# Side-chain changes in an antibody Fv against a bacterial nucleotidyl transferase domain

The site on this bacterial polymerase nucleotidyl transferase domain-containing protein mixes aromatic and aliphatic side chains with charged ones. An antibody must cover the nonpolar surface without stripping water from charges it cannot pair. All structures and binding effects here are computed and would need testing by experiment.

Target sequence: MPETESELNNIVLSFINTLKSKGIMLEKVYLYGSRAKGTSRPDSDIDLILVSPKFSKMPFWKRWEIIGNALAEVMEPIEVLAFSPEEFEEKKEKRAGFLQYIIKQPETIDVVF

Starting Fv: VH: QVQLVQSGAEVKKPGSSVKVSCKASGGSLNYRPLSWVRQAPGQGLEWMGWILPLLDQMNYAQKFQGRVIITADESSNTAYMELNSLKSEDTAVYYCAKDQERLRSFSDHYPSLAFAIWGQGTMVTVSS VL: DIVLTQTPLSLPVSLGDQASISCRSSQSLLSSNGNIYLHWYLQKPGQSPKLLIYKASDRLSGVPDRFSGSGSGTDFTLKISRVEAEDLGVYFCSQSMHPTSITFGAGTKLELK

The predicted pose of the binder on its target:
Amino acid sequence: MPETESELNNIVLSFINTLKSKGIMLEKVYLYGSRAKGTSRPDSDIDLILVSPKFSKMPFWKRWEIIGNALAEVMEPIEVLAFSPEEFEEKKEKRAGFLQYIIKQPETIDVVF
Amino acid sequence: QVQLVQSGAEVKKPGSSVKVSCKASGGSLNYRPLSWVRQAPGQGLEWMGWILPLLDQMNYAQKFQGRVIITADESSNTAYMELNSLKSEDTAVYYCAKDQERLRSFSDHYPSLAFAIWGQGTMVTVSS
Amino acid sequence: DIVLTQTPLSLPVSLGDQASISCRSSQSLLSSNGNIYLHWYLQKPGQSPKLLIYKASDRLSGVPDRFSGSGSGTDFTLKISRVEAEDLGVYFCSQSMHPTSITFGAGTKLELK
Repeated sequence: MPETESELNNIVLSFINTLKSKGIMLEKVYLYGSRAKGTSRPDSDIDLILVSPKFSKMPFWKRWEIIGNALAEVMEPIEVLAFSPEEFEEKKEKRAGFLQYIIKQPETIDVVF
Repeated sequence: QVQLVQSGAEVKKPGSSVKVSCKASGGSLNYRPLSWVRQAPGQGLEWMGWILPLLDQMNYAQKFQGRVIITADESSNTAYMELNSLKSEDTAVYYCAKDQERLRSFSDHYPSLAFAIWGQGTMVTVSS
Repeated sequence: DIVLTQTPLSLPVSLGDQASISCRSSQSLLSSNGNIYLHWYLQKPGQSPKLLIYKASDRLSGVPDRFSGSGSGTDFTLKISRVEAEDLGVYFCSQSMHPTSITFGAGTKLELK
């Protein structure tokens, strides 16, 4: 469980690198939820949105398989929403949609990696 | 914890359609698959299909392909199952069901399609 | 589709007995990721099914430890070490090896002699 912002960042970067080692190069990563707001408890999930071109022709259940294997290596409570770039742009433009709301919040963090 | 509440019982004539709703509370339907499973009286369980509402992606069991339409409404947190061209063999209890929400367990790192959360069921009776 | 065959179809017991229910799969349920996609449910009269065991051997939170699951790629067993009255009902196995085709066994009715 990350207790500091530095520990949280190390966990997220480790997860990104684990996905890279499995052939999933990420285009964008966003941190949202209680960890982004600064309202988290020690047992709060790390909520991530992932965008990768590798998902463009991949059914979402195959995305879950790869992401699940990476999560088993990292062993941290990460919740993932995985999009292709096309899906991300489409859902980001959906009026009153969840993704549009999340991305527009000032506390949502564009993770540098 | 997510709770699933379904619409009420329906009596239908052969050849008609039925649309059953499944409303979630205590959590969002959008991020994990929601399945429909039916059970004819005195019979076993039969999976019909699932939807992932966030991506509007569906998979239907081959038996129901062409007759079932599964949809979801993100804003109302409600999923729907429509079964067309009803026959007497379609008389059953229809359930919506989903995986449990993610817990603090590394063994639960992705959906296993093991249904931890079930609606109360909707009886659909098809009789002439 | 993967066929699941449960035996016995009816299992008469006395309270306090050990019970054993078998589920045999027409194909291996062991994935290359090491997970086993076999799950066990109990359905009591007039109720929705309730998940007991997932991934062959993992108990859902709140399920008593008198329930245990085991198995190989095609042969699976649910055991109840000491049957209680609340355990009576119909037990189903299910498989999710391919998320495009989920199937259930025909059920095993656990009932008093």

Numbering is sequential along each chain. Each design is made from, and compared with, the best sequence so far, called the parent sequence.

Design 1. Heavy-chain Phe106Tyr/His109Ser alters CDR-H3, where Phe106 rests on target Met75 and Glu76, and His109 on target Leu71. This Fv is predicted to engage the target about as tightly as the parent sequence, which is retained. Tyr106 keeps only the Met75 contact, Ser109 hydrogen-bonds to the target Ile78 backbone, and heavy-chain Arg104 loses its bonds to target Asp43 and Asp45. The new hydrogen bond may offset some of these losses.

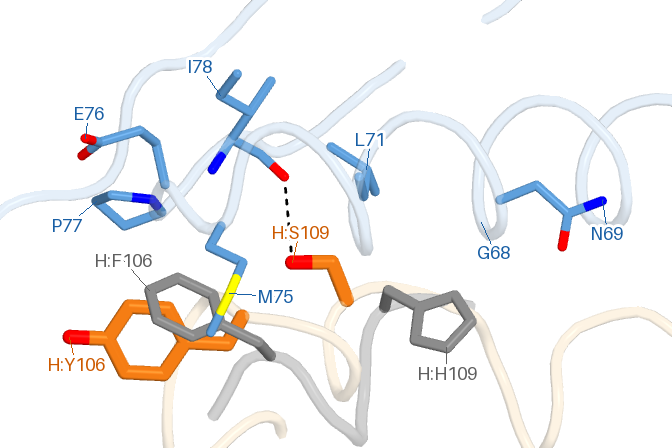
Heavy-chain Phe106Tyr/His109Ser near target Leu71, Met75, Glu76 and Ile78, with old side chains gray, new ones orange and target residues blue. Only one of the repeated predictions is pictured each time, with dashes for its possible hydrogen bonds; the text follows the consensus of the predictions, so the two can differ.

Design 2. Heavy-chain Gln57Met replaces a CDR-H2 amide lying against target Phe60. The variant's predicted affinity decreases, and the change is dropped. No reliable pose emerges, so the cause is uncertain. Although methionine can pack well on rings, a polar group may better suit a spot with target Arg63 and Glu87 nearby.

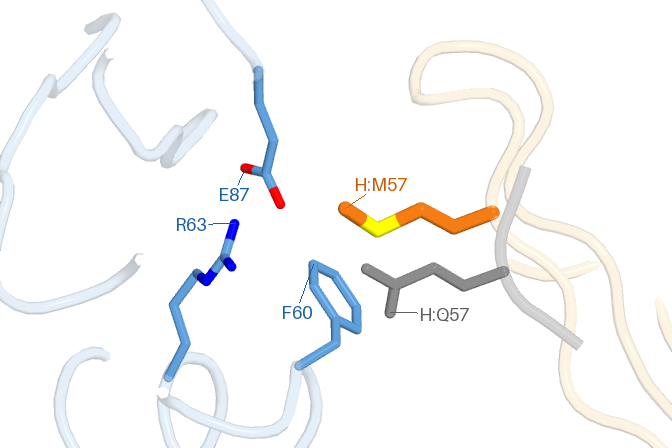
Heavy-chain Gln57Met with target Phe60, Arg63 and Glu87.

Design 3. Heavy-chain Pro33Glu is combined with light-chain Thr100Ile. The CDR-H1 proline contacts target Phe60 and Trp64, while the CDR-L3 threonine grazes target Trp61. On evaluation, this Fv is predicted to bind far more weakly than the parent sequence, and it is discarded. Its placement is uncertain. Burying a carboxylate against two aromatic rings is a plausible penalty, but the light-chain change could also contribute.

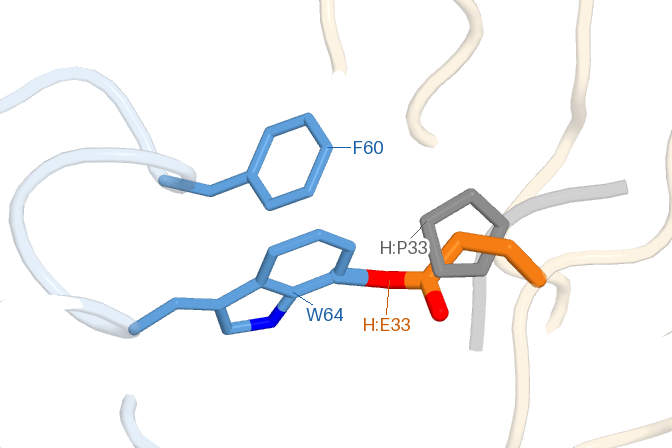
Heavy-chain Pro33Glu with target Phe60 and Trp64.

Design 4. Heavy-chain Tyr31Met/Leu55Phe changes a CDR-H1 tyrosine on target Leu81 and Phe98 and a CDR-H2 leucine on target Phe83. With both in place, modelled binding is stronger, and this becomes the parent sequence. Met31 keeps the tyrosine's partners, while Phe55 spans target Phe60, Leu81, Ala82 and Phe83. Heavy-chain Trp50 shifts from target Phe60 and Trp61 to Trp64, and heavy-chain Pro33 leaves Phe60. The broader ring at 55 probably fills the nonpolar surface better, though neither change is examined alone.

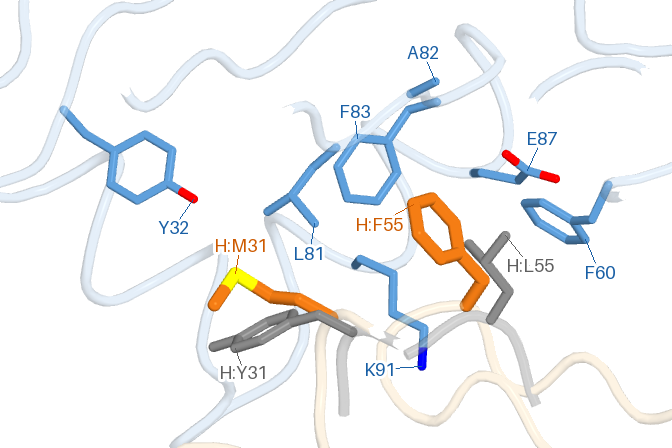
Heavy-chain Tyr31Met/Leu55Phe with target Phe60, Leu81, Ala82 and Phe83.

Design 5. Heavy-chain Leu103Arg adds a charge at a CDR-H3 position with no persistent target contact. Should it be made, recognition is expected to continue essentially unaltered, so the parent sequence stands. Arg103 also finds no partner, which probably explains the tolerance. A backbone hydrogen bond from heavy-chain Leu54 to target Lys91 disappears at no apparent cost.

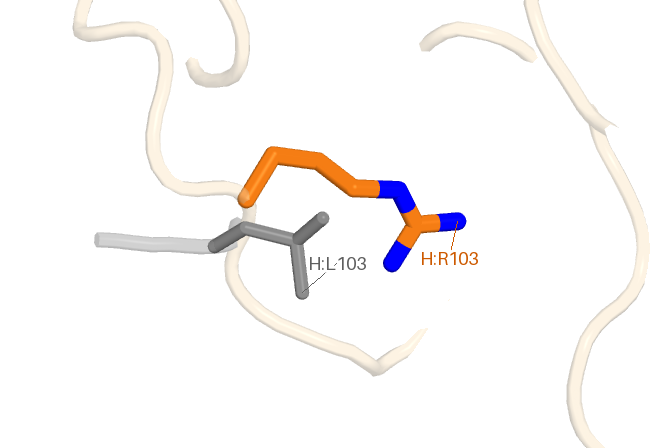
Heavy-chain Leu103Arg, with no target residue close enough to draw.

Design 6. Heavy-chain Ser28Thr/Leu54Val is combined with light-chain Thr100Gln. Ser28 has no stable partner, Leu54 contacts target Leu81, Phe83 and Phe98 and bonds through its backbone to Lys91, and Thr100 lies on target Trp61. In short, the prediction is better binding, and all three changes are carried forward. Val54 keeps only Phe98, which heavy-chain Asn30 now contacts and Thr28 brushes; light-chain Gln100 stays on Trp61. A smaller residue at 54 may let CDR-H1 settle around Phe98, but the individual contributions are unresolved.

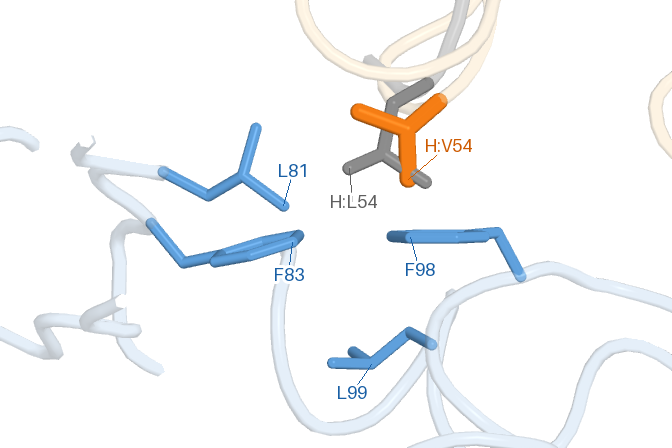
Heavy-chain Leu54Val with target Leu81, Phe83 and Phe98.

Design 7. Heavy-chain Arg32Tyr/Tyr110Arg/Pro111Gln replaces a CDR-H1 arginine salt-bridged to target Glu79 and two CDR-H3 residues on target Trp64. This Fv is predicted to engage the target far less tightly than the parent sequence and is set aside. Tyr32 offers Glu79 only a hydrogen bond, while Arg110 and Gln111 remain against Trp64. Heavy-chain Gln57 and His109 gain hydrogen bonds to target Glu87 and Asn69, respectively. These gains may be outweighed by the lost charge pair and by flexible polar chains replacing rings on the indole.

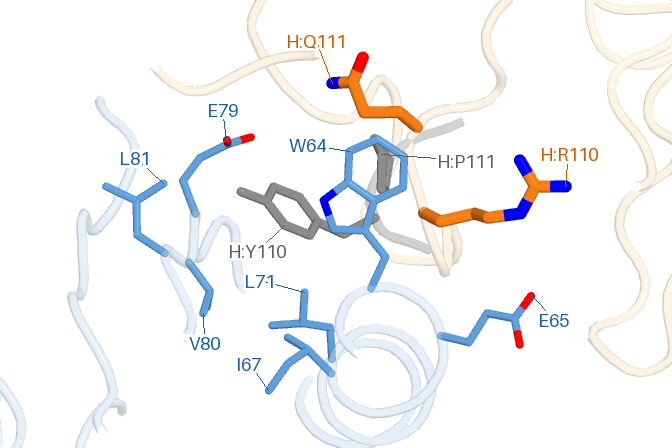
Heavy-chain Tyr110Arg/Pro111Gln with target Trp64, Glu65 and Leu71.

Design 8. Heavy-chain Val54Thr swaps a methyl for a hydroxyl on a side chain touching target Phe98. Predicted affinity is maintained, and the parent sequence keeps valine. Thr54 contacts target Phe83 instead. The two residues share a small branched shape, which may matter more here than polarity.

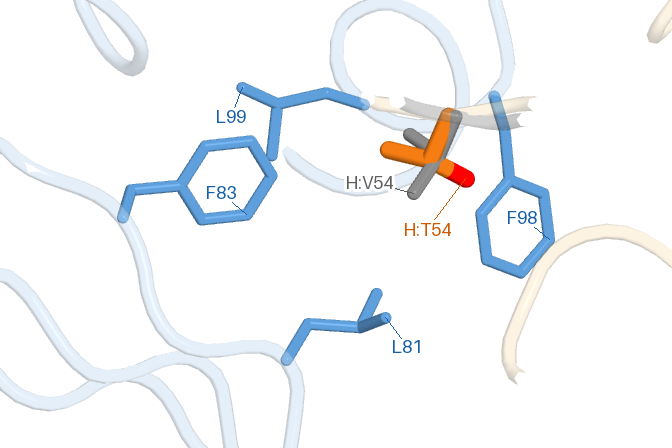
Heavy-chain Val54Thr with target Leu81, Phe83 and Phe98.

Design 9. Heavy-chain Pro111Arg changes only the proline that sits on target Trp64. This variant is computed to bind more weakly than the parent sequence and is not kept. Arg111 still reaches Trp64, and heavy-chain Leu52 gains contact with it, so lost contacts do not explain the result. Proline may hold CDR-H3 in shape, a role that glutamine in design 7 would also fail to fill.

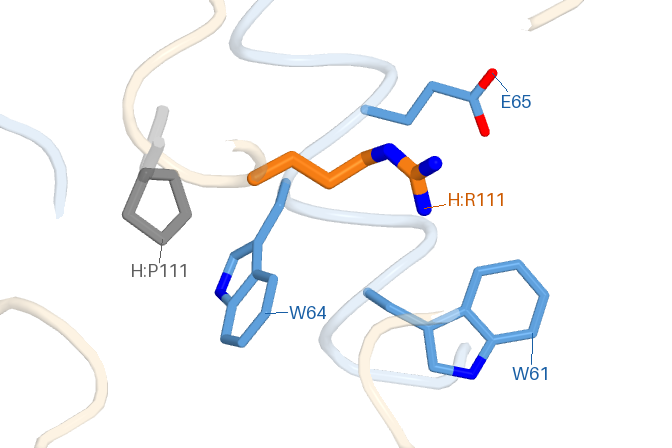
Heavy-chain Pro111Arg with target Trp61, Trp64 and Glu65.

Design 10. Heavy-chain Met31Thr shortens the side chain lying on target Leu81 and Phe98. With threonine in place, predicted binding is stronger, giving a new parent sequence. Thr31 retains both partners, and heavy-chain Thr28 now packs properly against Phe98. A compact residue plausibly lets the loop approach more closely and gives up less freedom on binding than methionine does.

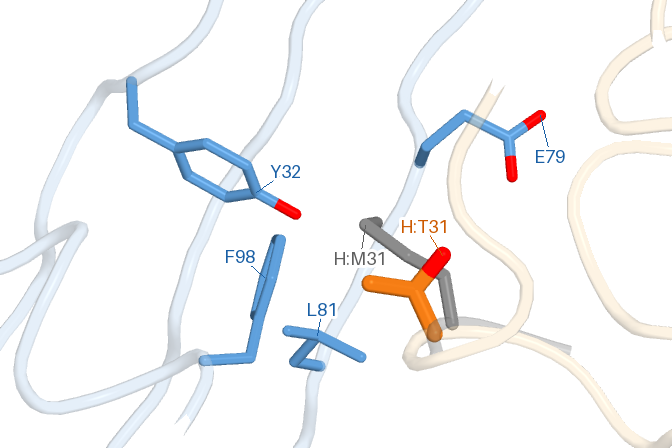
Heavy-chain Met31Thr with target Tyr32, Leu81 and Phe98.

Design 11. Heavy-chain Asp108Asn neutralizes a CDR-H3 residue that makes no lasting target contact. Recognition is expected to stay about the same, and the change is not adopted. Asn108 touches target Ala72, while heavy-chain Arg102 comes close to the like-charged target Arg41. These effects may cancel, or both may be minor.

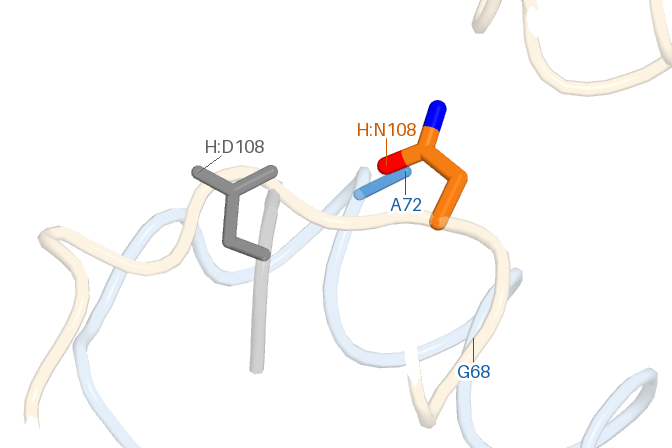
Heavy-chain Asp108Asn near target Gly68 and Ala72, with the old binder laid onto the new pose.

Design 12. Heavy-chain Thr31His/Val54Ile/Arg102Gln enlarges two residues on target Leu81 and Phe98 and removes a CDR-H3 arginine lying against target Asp45. The forecast is much worse binding, so the parent sequence is retained. His31 keeps Leu81 and hydrogen-bonds to target Tyr32 but leaves Phe98, Ile54 adds target Phe83, and Gln102 has no steady partner. Heavy-chain Thr28 and Glu74 lose their packing on target Phe98 and Gly97, respectively. Crowding near Phe98 and the loss of a positive charge beside Asp45 are both possible causes.

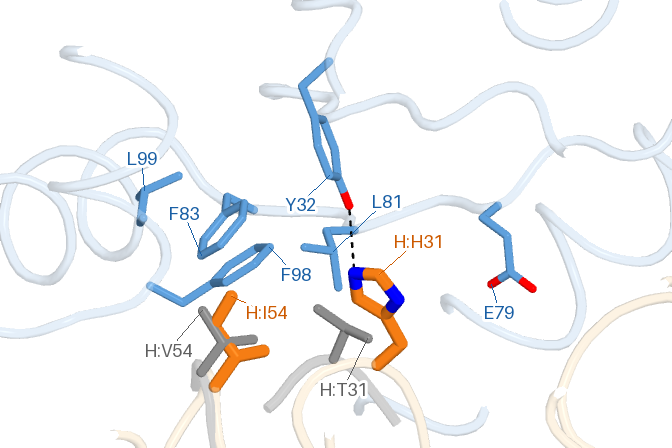
Heavy-chain Thr31His/Val54Ile with target Tyr32, Leu81, Phe83 and Phe98.

Design 13. Heavy-chain Leu52Tyr/Glu101Asp/His109Ser spans CDR-H2 and CDR-H3. Leu52 contacts target Phe60, Glu101 skims target Asp45 and Glu79, and His109 rests on target Leu71 while bonding to the Glu76 backbone. This Fv is predicted to engage the target as tightly as the parent sequence, which stays. Tyr52 extends to target Trp64 and Leu81, Asp101 only skims Glu79, and Ser109 keeps Leu71 without the hydrogen bond. Added packing may balance the lost bond.

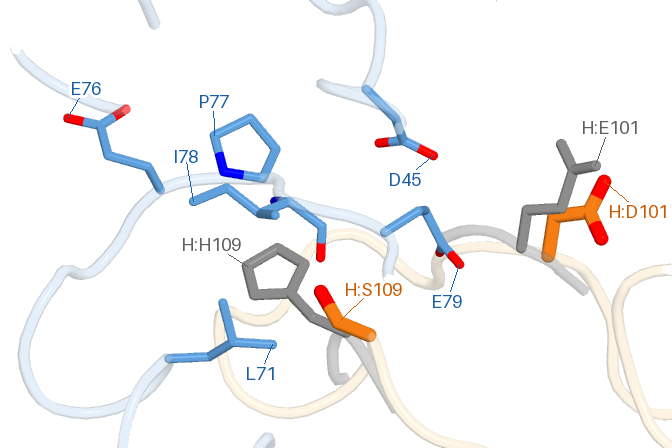
Heavy-chain Glu101Asp/His109Ser with target Asp45, Leu71, Glu76 and Glu79.

Design 14. Heavy-chain Arg104Ser removes an arginine that initially paired with target Asp45 but has no stable contact in the parent sequence. Predicted affinity is unchanged, and the change is not taken up. Ser104 is likewise unpartnered, suggesting that the early salt bridge is dispensable.

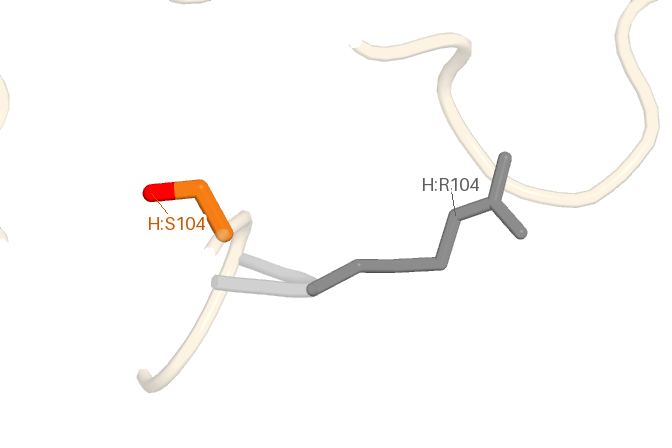
Heavy-chain Arg104Ser, with no target residue near enough to show.

Design 10 is the best overall, with a confidently modelled interface and far better predicted binding than the starting Fv. It carries heavy-chain Ser28Thr/Tyr31Thr/Leu54Val/Leu55Phe and light-chain Thr100Gln.

Final Fv: VH: QVQLVQSGAEVKKPGSSVKVSCKASGGTLNTRPLSWVRQAPGQGLEWMGWILPVFDQMNYAQKFQGRVIITADESSNTAYMELNSLKSEDTAVYYCAKDQERLRSFSDHYPSLAFAIWGQGTMVTVSS VL: DIVLTQTPLSLPVSLGDQASISCRSSQSLLSSNGNIYLHWYLQKPGQSPKLLIYKASDRLSGVPDRFSGSGSGTDFTLKISRVEAEDLGVYFCSQSMHPQSITFGAGTKLELK

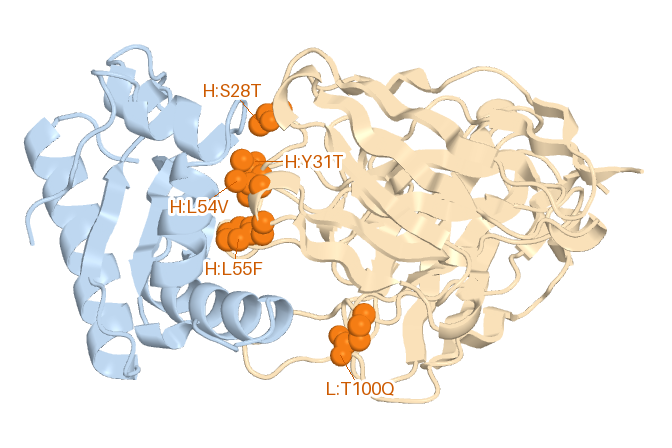
The final complex, with the target pale blue, the Fv pale orange and side chains differing from the start as orange spheres.

The predictions favor compact side chains around target Leu81 and Phe98: threonine at heavy-chain 31, valine or threonine at 54, and Thr28 alongside. They favor a broad ring at heavy-chain 55 across target Phe60, Leu81, Ala82 and Phe83, with Gln57 beside Phe60. Target Trp64 is covered by heavy-chain Pro33, Trp50, Tyr110 and Pro111, and target Trp61 by light-chain Pro99 and Gln100. Around this core, heavy-chain Arg32, Arg102 and framework Glu74 complement target Glu79, Asp45 and Lys94, respectively, though none is changed alone. Heavy-chain 103, 104 and 108 appear tolerant. The predictions argue against heavy-chain Gln57Met and Pro111Arg and, less certainly because the changes came in groups, against charge at heavy-chain 33 or 110, renewed bulk at 31 and 54, and removal of Arg32 or Arg102.